# Side-chain swaps in a minibinder against a Helcococcus PTS EIIA protein

The target is a PTS EIIA type-2 domain-containing protein from Helcococcus.

Target sequence: MIKEIINENLVEVNINVKNREEAIRKGGELLEKNGFIEKSYVEAMIENLKENGAYIVLAPGIAFPHARPEYGAKKIGFSIITLENAIEFGNKTNDPVKLVVCISAVDHDTHLEAFAELVDIMADEEKLNNIMNAKNKNDILKNF

Starting binder sequence: MKLSEEEKKEMKAAFMYSFLQILYDIEGEVDIEEIEEAQESDTEEKLEKFEKIFKRLEEKLKNQ

Predicted structure:
């Protein structure tokens, strides 16, 4: 299921960003360019982080930016980027962030299996290590 | 990343909690009180409860 919605166009490896906002914009641009979200959703993810804090950093080094679907989500999708330099998002427990998985989801076209698969992949130590240490897109994609 | 067995379970529970909250925002029929009550359980019980919630949601969506 998830391998049908993630592909090389939704993955970038070891990109350079200056801060958490730029990281979210890069991940959001992948979703936007591939028809998963509107530009307004990218702005919503950034505003969510500013208003509600860095709760989206749910595991050491991993952030899951998202926003409510009405701000511009068109279909379920994920973008995955790794950062060349780990970035502070503001979560004292889990910072710095190296892996950013932007999430697009909609209220009437939910692929619950894809969410469950993403959980299983992120909780798999070997697969997560492959993603965190990826040198190219295939190093990430092979885990899906 | 090197994780203990307990840390692996905690990480999975954290991912499930986060995604269930997203699904609550999306569907509105997800019982947020059940999710929050499960979150208060120890890690093993929390995982079992979250897995049951996921499975129940999957069945509900299939029957729409």
């Amino acid at each position: 299921m998830i391998k049908e919605i993630i592909n090389e166009n939704l993955v970038e490896v070891n990109i350079n960003v200056k801060n958490r906002e730029e990281a979210i914009r890069k991940g959001g641009e992948l979703l936007e360019k591939n028809g998963f979200i509107e530009k307004s959703y990218v702005e919503a993810m950034i505003e969510n982080l500013k208003e509600n804090g860095a709760y989206i950093v749910l595991a050491p080094g991993i952030a899951f930016p998202h926003a409510r679907p009405e701000y511009g989500a068109k279909k379920i999708g994920f973008s995955i980027i790794t950062l060349e330099n780990a970035i502070e998002f503001g979560n004292k427990t889990n910072d710095p962030v190296k892996l950013v998985v932007c999430i697009s989801a909609v209220d009437h076209d939910t692929h619950l299996e894809a969410f469950a698969e993403l959980v299983d992949i992120m909780a798999d130590e070997e697969k997560l290590n492959n993603i965190m240490n990826a040198k190219n897109k295939n190093d990430i994609l092979k885990n899906f | 990343m090197k994780l203990s067995e307990e840390e692996k379970k905690e990480m999975k529970a954290a991912f499930m909690y986060s995604f269930l909250q997203i699904l609550y925002d999306i569907e509105g029929e997800v019982d947020i009180e059940e999710i929050e009550e499960a979150q208060e359980s120890d890690t093993e019980e929390k995982l079992e409860k979250f897995e049951k919630i996921f499975k129940r949601l999957e069945e509900k969506l299939k029957n729409q």

Every structure and effect described here is a model's prediction, plausible but untested by experiment.

## The core and its flanking helix

Put simply, S18->A/F19->M/I22->V is predicted to make the binder hold the target more tightly. All three sit in the binder's first helix. A18 keeps serine's contact with the target's L58 and adds F64. M19 stays against the target's F64, I103, L118 and V119 while giving up F115, and V22 meets the target's H66 and I103 as isoleucine did. Smaller nonpolar side chains may let the helix seat better, though no single swap can take the credit. This variant becomes the incumbent.

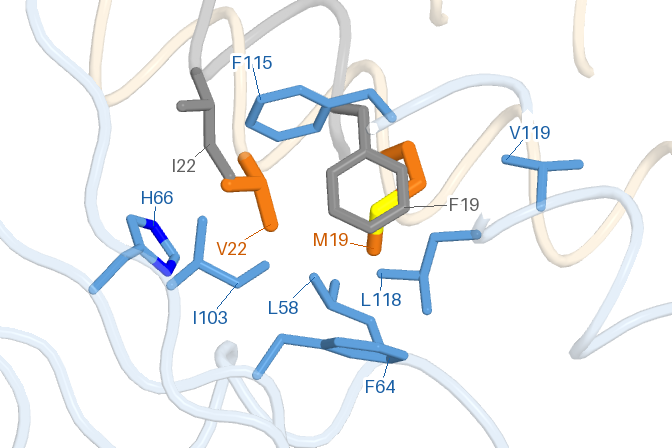
F19->M and I22->V near the target's F64, H66, I103, F115 and V119, with old side chains gray, new ones orange and target residues blue. In every panel, a dashed line is a polar contact in that particular model; a bond that most other predictions lack is treated as absent in the text.

It seems that F15->I/F54->N/L57->Y, placed in the incumbent, is unfavorable to predicted binding. The binder's F15, in the first helix, fills a pocket lined by the target's A59, I62, F64, M122, A123 and L128, whereas isoleucine reaches only V119 and M122. In the third helix, N54 loses phenylalanine's contacts with the target's F115 and A116, while Y57 stays on L112. Removing two aromatic rings from nonpolar surfaces is the likely cost.

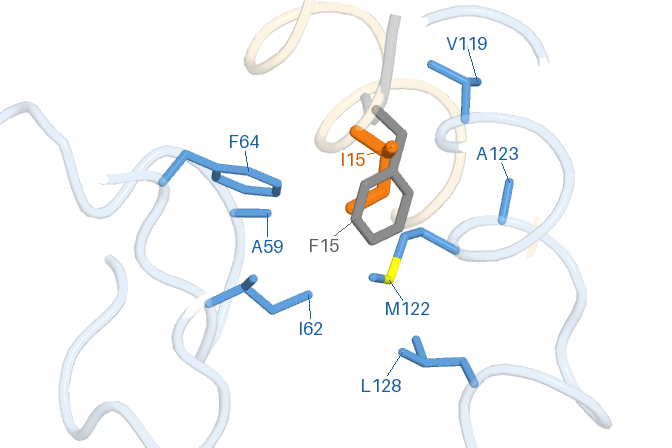
F15->I among the target's A59, I62, F64, V119, M122, A123 and L128.

Applied to the incumbent, A18->F/L61->N is predicted to be detrimental. F18 adds the target's H66 to alanine's contacts, but the binder's F15, Q21 and L57 each lose a partner, as though the ring props the helix up. In the third helix, N61 trades leucine's contact with the target's L112 for a hydrogen bond to the T110 backbone, which may not repay the lost nonpolar burial.

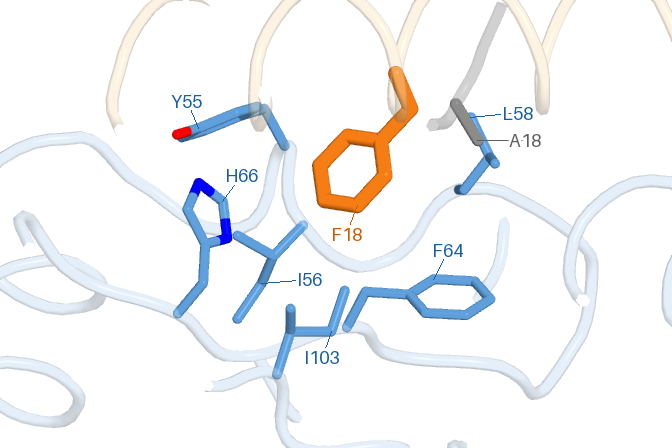
A18->F beside the target's L58, F64 and H66.

Modelling I26->A/F54->I places it below the incumbent. Near the end of the first helix, A26 still meets the target's P69 and A105 but falls short of H66. I54 leaves the target's F115 and A116 and only grazes L112. Both swaps remove hydrophobic bulk, and either could be responsible.

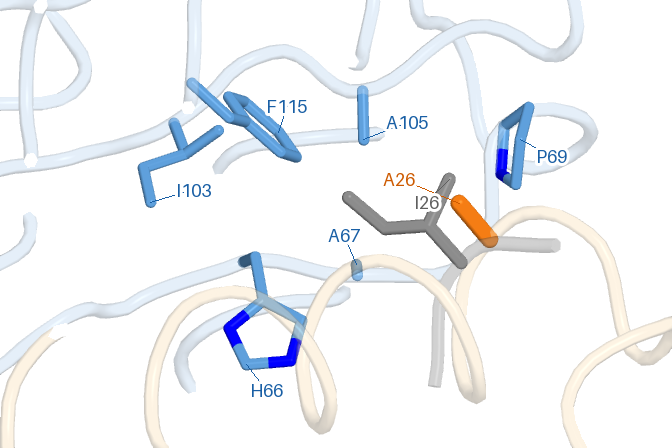
I26->A near the target's H66, P69 and A105.

## The rims of the first helix

For D25->G/L57->V/Q64->G, the computed verdict is detrimental. The model cannot place this binder with confidence, so only the old contacts can guide us. The binder's D25 hydrogen-bonds to the target's Y55 and H66 and makes a backbone hydrogen bond with R68. Glycine has no side chain to offer and tends to destabilize a helix. That makes it my main suspect, although the binder's L57 also rests on the target's L112, and the terminal Q64 brushes D107.

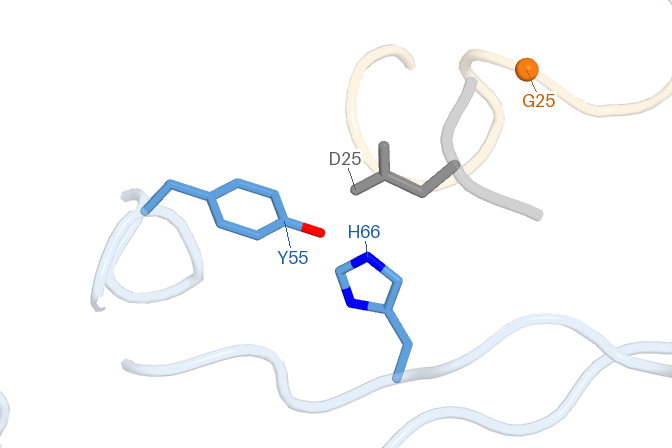
D25->G by the target's Y55 and H66, with the variant laid onto the earlier design's pose.

With M11->Y/E58->V, the prediction is a loss. Early in the first helix, Y11 keeps the target's L128 and hydrogen-bonds to the P60 backbone, but abandons methionine's contact with A123. The binder's V58 lies against the target's L112 as glutamate did. Farther off, the binder's D25 loses some contact with the target's Y55 and its backbone bond with R68, so the bulky ring may be nudging the whole helix.

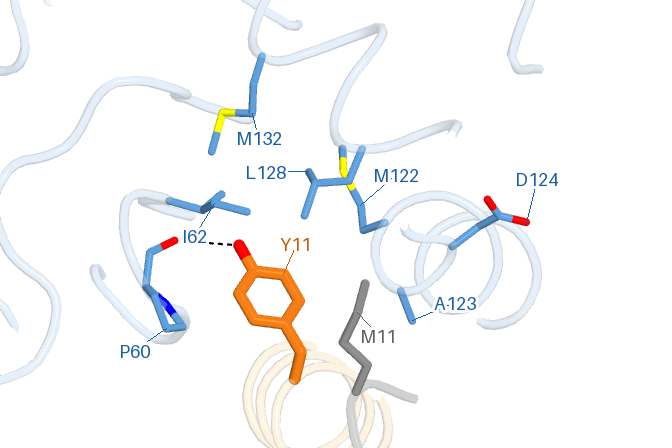
M11->Y near the target's P60, A123 and L128.

K12->R/Q21->R, put simply, should tighten binding according to the model. R12 preserves lysine's salt bridge to the target's D120 and its contact with A123. R21 keeps glutamine's contact with the target's L58 and extends to Y55. Arginine suits such edges, since its long stem can cover nonpolar surface while its charge stays exposed. The only new contact is at position 21, but the swaps are not separated, and both enter the incumbent.

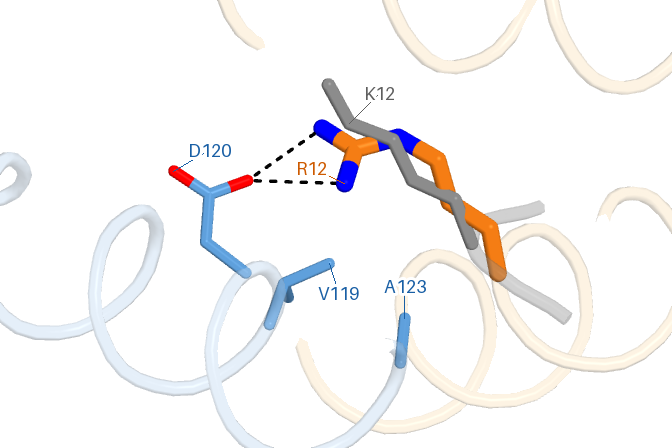
K12->R beside the target's V119, D120 and A123.

## The middle of the first helix and its neighbors

Y17->W/V22->Y/E27->L appears strongly unfavorable to modelled binding. The binder's positions 17 and 27 hardly engage the target before or after. Y22, however, extends past valine's partners, the target's H66 and I103, to A105 and F115, while the binder's F15, M19 and R21 each lose a contact. I infer that the ring is too large here and pries its neighbors away.

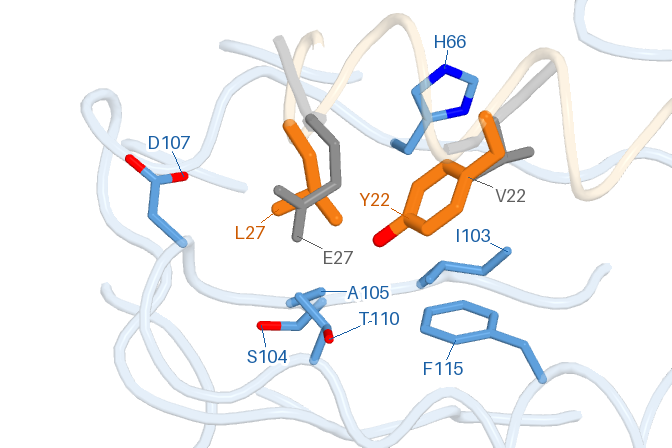
V22->Y and E27->L near the target's H66, I103, A105, D107, T110 and F115.

In the third helix, L57->W/L61->I is expected to be detrimental to binding. Both new side chains keep the leucines' contact with the target's L112, and I61 adds T110, while the binder's M19 slips off the target's I103. These small changes do not clearly explain the result.

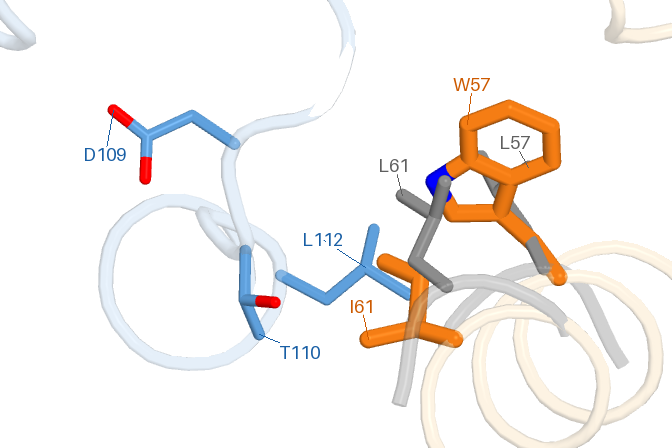
L57->W and L61->I by the target's D109, T110 and L112.

The calculation for R12->Y/L23->F/E27->P puts it far below the incumbent. The binder shifts on the target. Y12 meets the target's A116 and V119 but loses the D120 salt bridge, and F23 leaves leucine's hydrophobic partners, L112 and F115, for the target's polar D107, D109 and T110. P27 makes no lasting contact, and proline may distort the end of the helix. With the whole pose moving, blame is hard to divide.

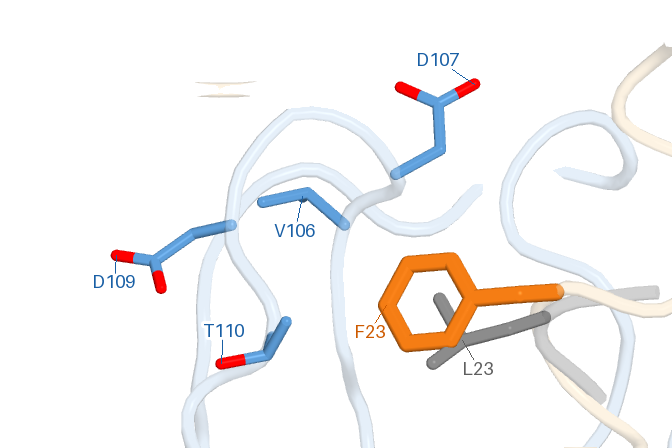
L23->F near the target's V106, D107, D109 and T110, with the old binder laid onto the new pose.

For the R12->Y/F15->Y/E27->R variant, the modelled verdict is detrimental. Y12 replaces the salt bridge to the target's D120 with a hydrogen bond. Y15 keeps most of its pocket, exchanging the target's F64 for V119, but brings a hydroxyl into oily surroundings. R27 gains hydrogen bonds to the target's backbone at V106 and D107, while the binder's F54 loses the target's F115 and A116. The new polar bonds apparently fail to cover these costs.

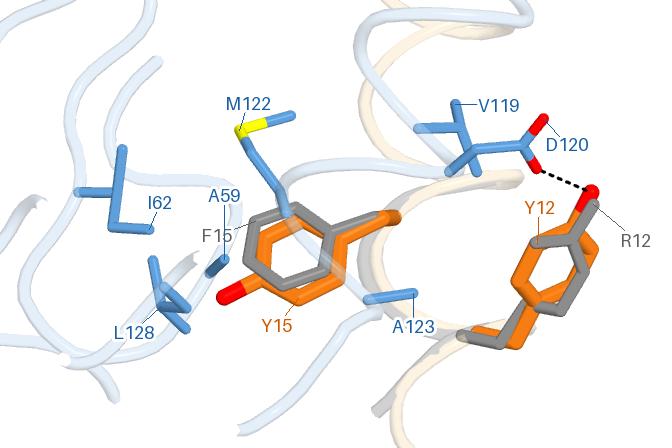
F15->Y and R12->Y among the target's A59, I62, V119, D120, M122, A123 and L128.

## The N-terminal loop

M1->L comes out neutral in the prediction. Methionine only skims the target's E125, and leucine does the same with E125 and N129. A loosely engaged terminus probably gives either side chain little to do, and the incumbent keeps M1.

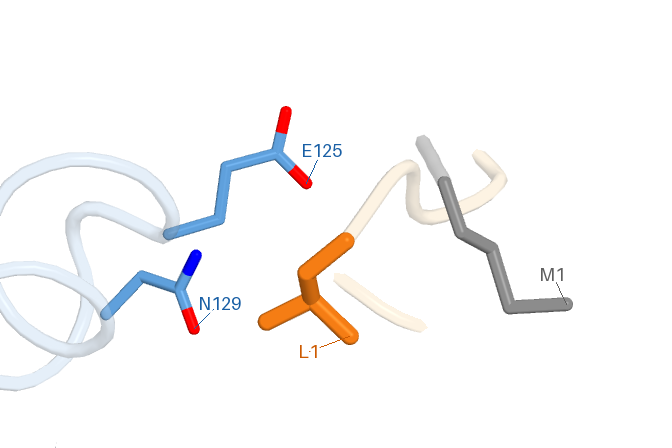
M1->L near the target's E125 and N129.

Put simply, L3->Y is predicted to leave the binder's grip about as it was. Both residues lie against the target's E125 and hydrogen-bond to it through the backbone, an interaction that needs no particular side chain. L3 stays.

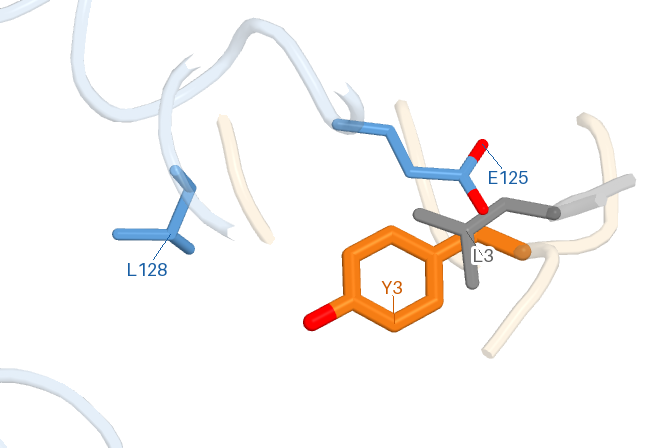
L3->Y beside the target's E125 and L128.

## The face of the first helix

It seems that A14->I, placed in the incumbent, favors binding in the model. Alanine scarcely reaches the target's L58, whereas isoleucine settles against A59 in the same loop. The larger hydrophobic side chain presumably covers surface that alanine left open. Since this swap comes alone, the gain is its own, and I14 is carried forward.

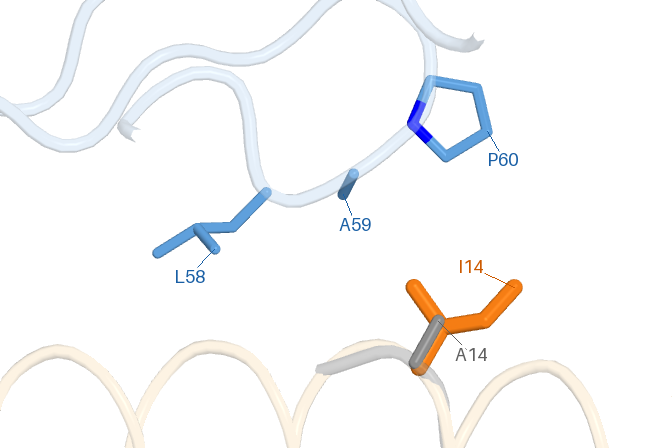
A14->I against the target's L58, A59 and P60.

Applied to this binder, A18->S/I26->V is predicted to be roughly neutral. S18 keeps the target's L58 and F64 and adds a hydrogen bond to the L58 backbone, while V26 retains isoleucine's contacts with the target's P69 and A105. Both conservative swaps look tolerable, unless their effects cancel, and the incumbent is unchanged.

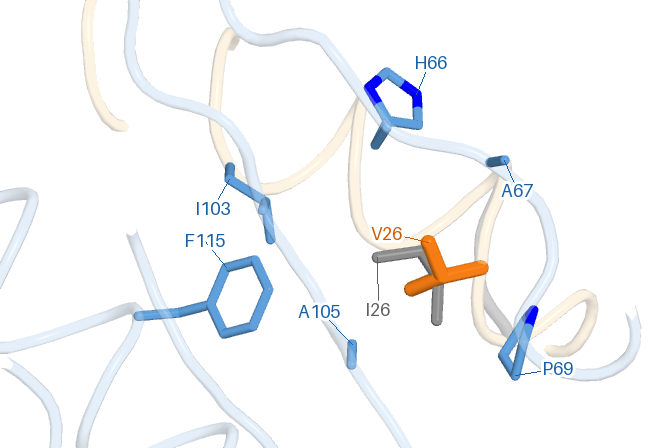
I26->V near the target's H66, P69 and A105.

Modelling M11->L/E27->M places it above the incumbent. L11 holds the target's A123 and L128 and drops methionine's contact with E125. M27 only grazes the target's D107 and T110, where glutamate lay against D107. The contacts alone do not explain the gain, but removing a negative charge beside an aspartate could help, as could a less flexible side chain at position 11. Both swaps are kept.

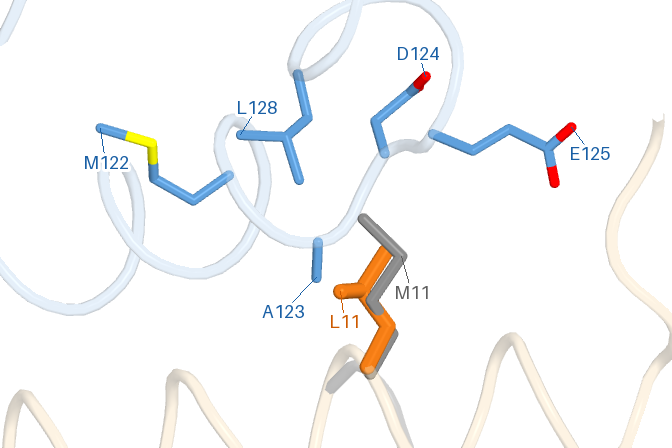
M11->L near the target's A123, E125 and L128.

For R12->K/A18->T, the computed verdict is detrimental. K12 keeps the target's V119 and A123 but misses the D120 salt bridge, although lysine makes it in earlier designs. T18 meets the target's L58 and F64 as alanine does, while the binder's M19 loses the target's I103. The missing bridge could be responsible, or threonine's branch may crowd a spot that accepts alanine and serine.

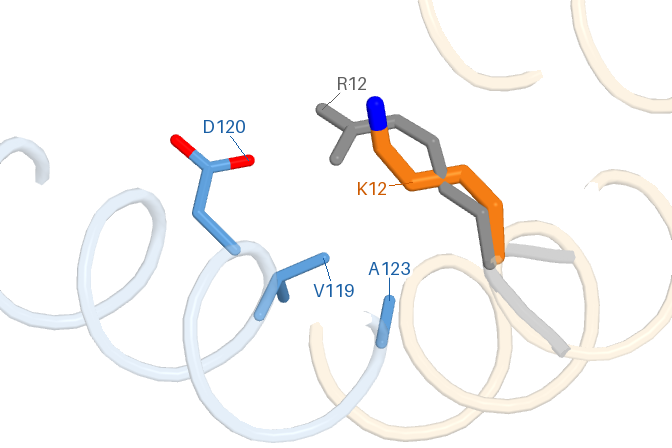
R12->K beside the target's V119, D120 and A123.

## The loops between helices

With E29->D/D42->E, the prediction is neutral. Neither binder loop position makes a persistent contact with the target, before or after, and both swaps conserve charge. Neither is adopted.

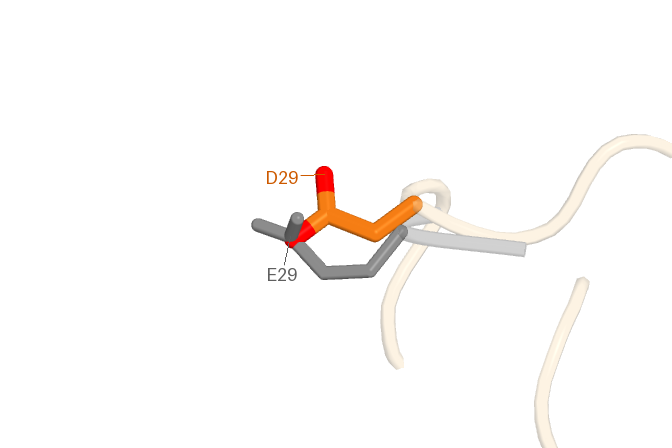
E29->D, with no target residue close enough to be drawn.

## The complex and the target's preferences

The best design overall carries M11->L/K12->R/A14->I/S18->A/F19->M/Q21->R/I22->V/E27->M. Its predicted binding is far better than the starting binder's, and the model is confident in the interface.

Final binder sequence: MKLSEEEKKELRAIFMYAMLRVLYDIMGEVDIEEIEEAQESDTEEKLEKFEKIFKRLEEKLKNQ

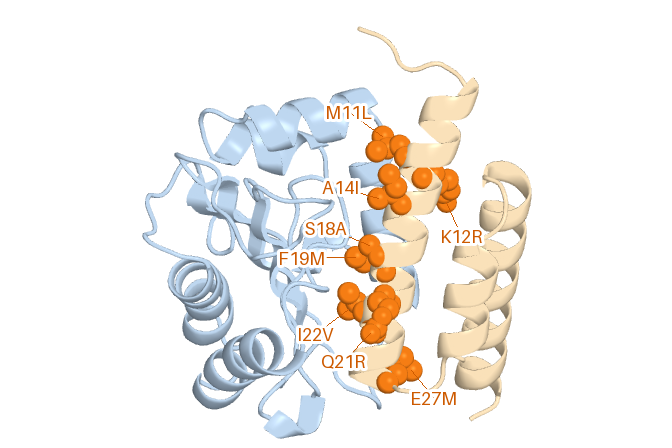
The final complex, with the target pale blue, the binder pale orange and side chains that differ from the start as orange spheres.

The predictions favor a first helix with a closely fitted hydrophobic face, though most of the evidence comes from grouped swaps. The binder's F15 fills the pocket around the target's I62, F64 and M122, flanked by aliphatic L11 and I14, with I14 the only gain shown in isolation. Position 18 does best small, as alanine or serine. Flexible M19 and compact V22 fit around the target's I103, L23 covers the target's L112 and F115, and isoleucine or valine at 26 meets the target's P69 and A105.

At the edges, the model favors binder R12 against the target's D120, R21 against Y55 and L58, and D25 hydrogen-bonded to Y55 and H66. Uncharged methionine at 27 may help beside the target's D107. The third helix contributes a nonpolar patch of F54, L57 and L61 over the target's L112, while the swaps at binder positions 1, 3, 29 and 42 make little difference.

The predictions argue against aromatic rings at binder positions 11, 12, 18, 22 and 23, against replacing F15 or F54, and against glycine or proline near the end of the first helix. They also discourage trading a hydrophobic contact or a salt bridge for a new hydrogen bond.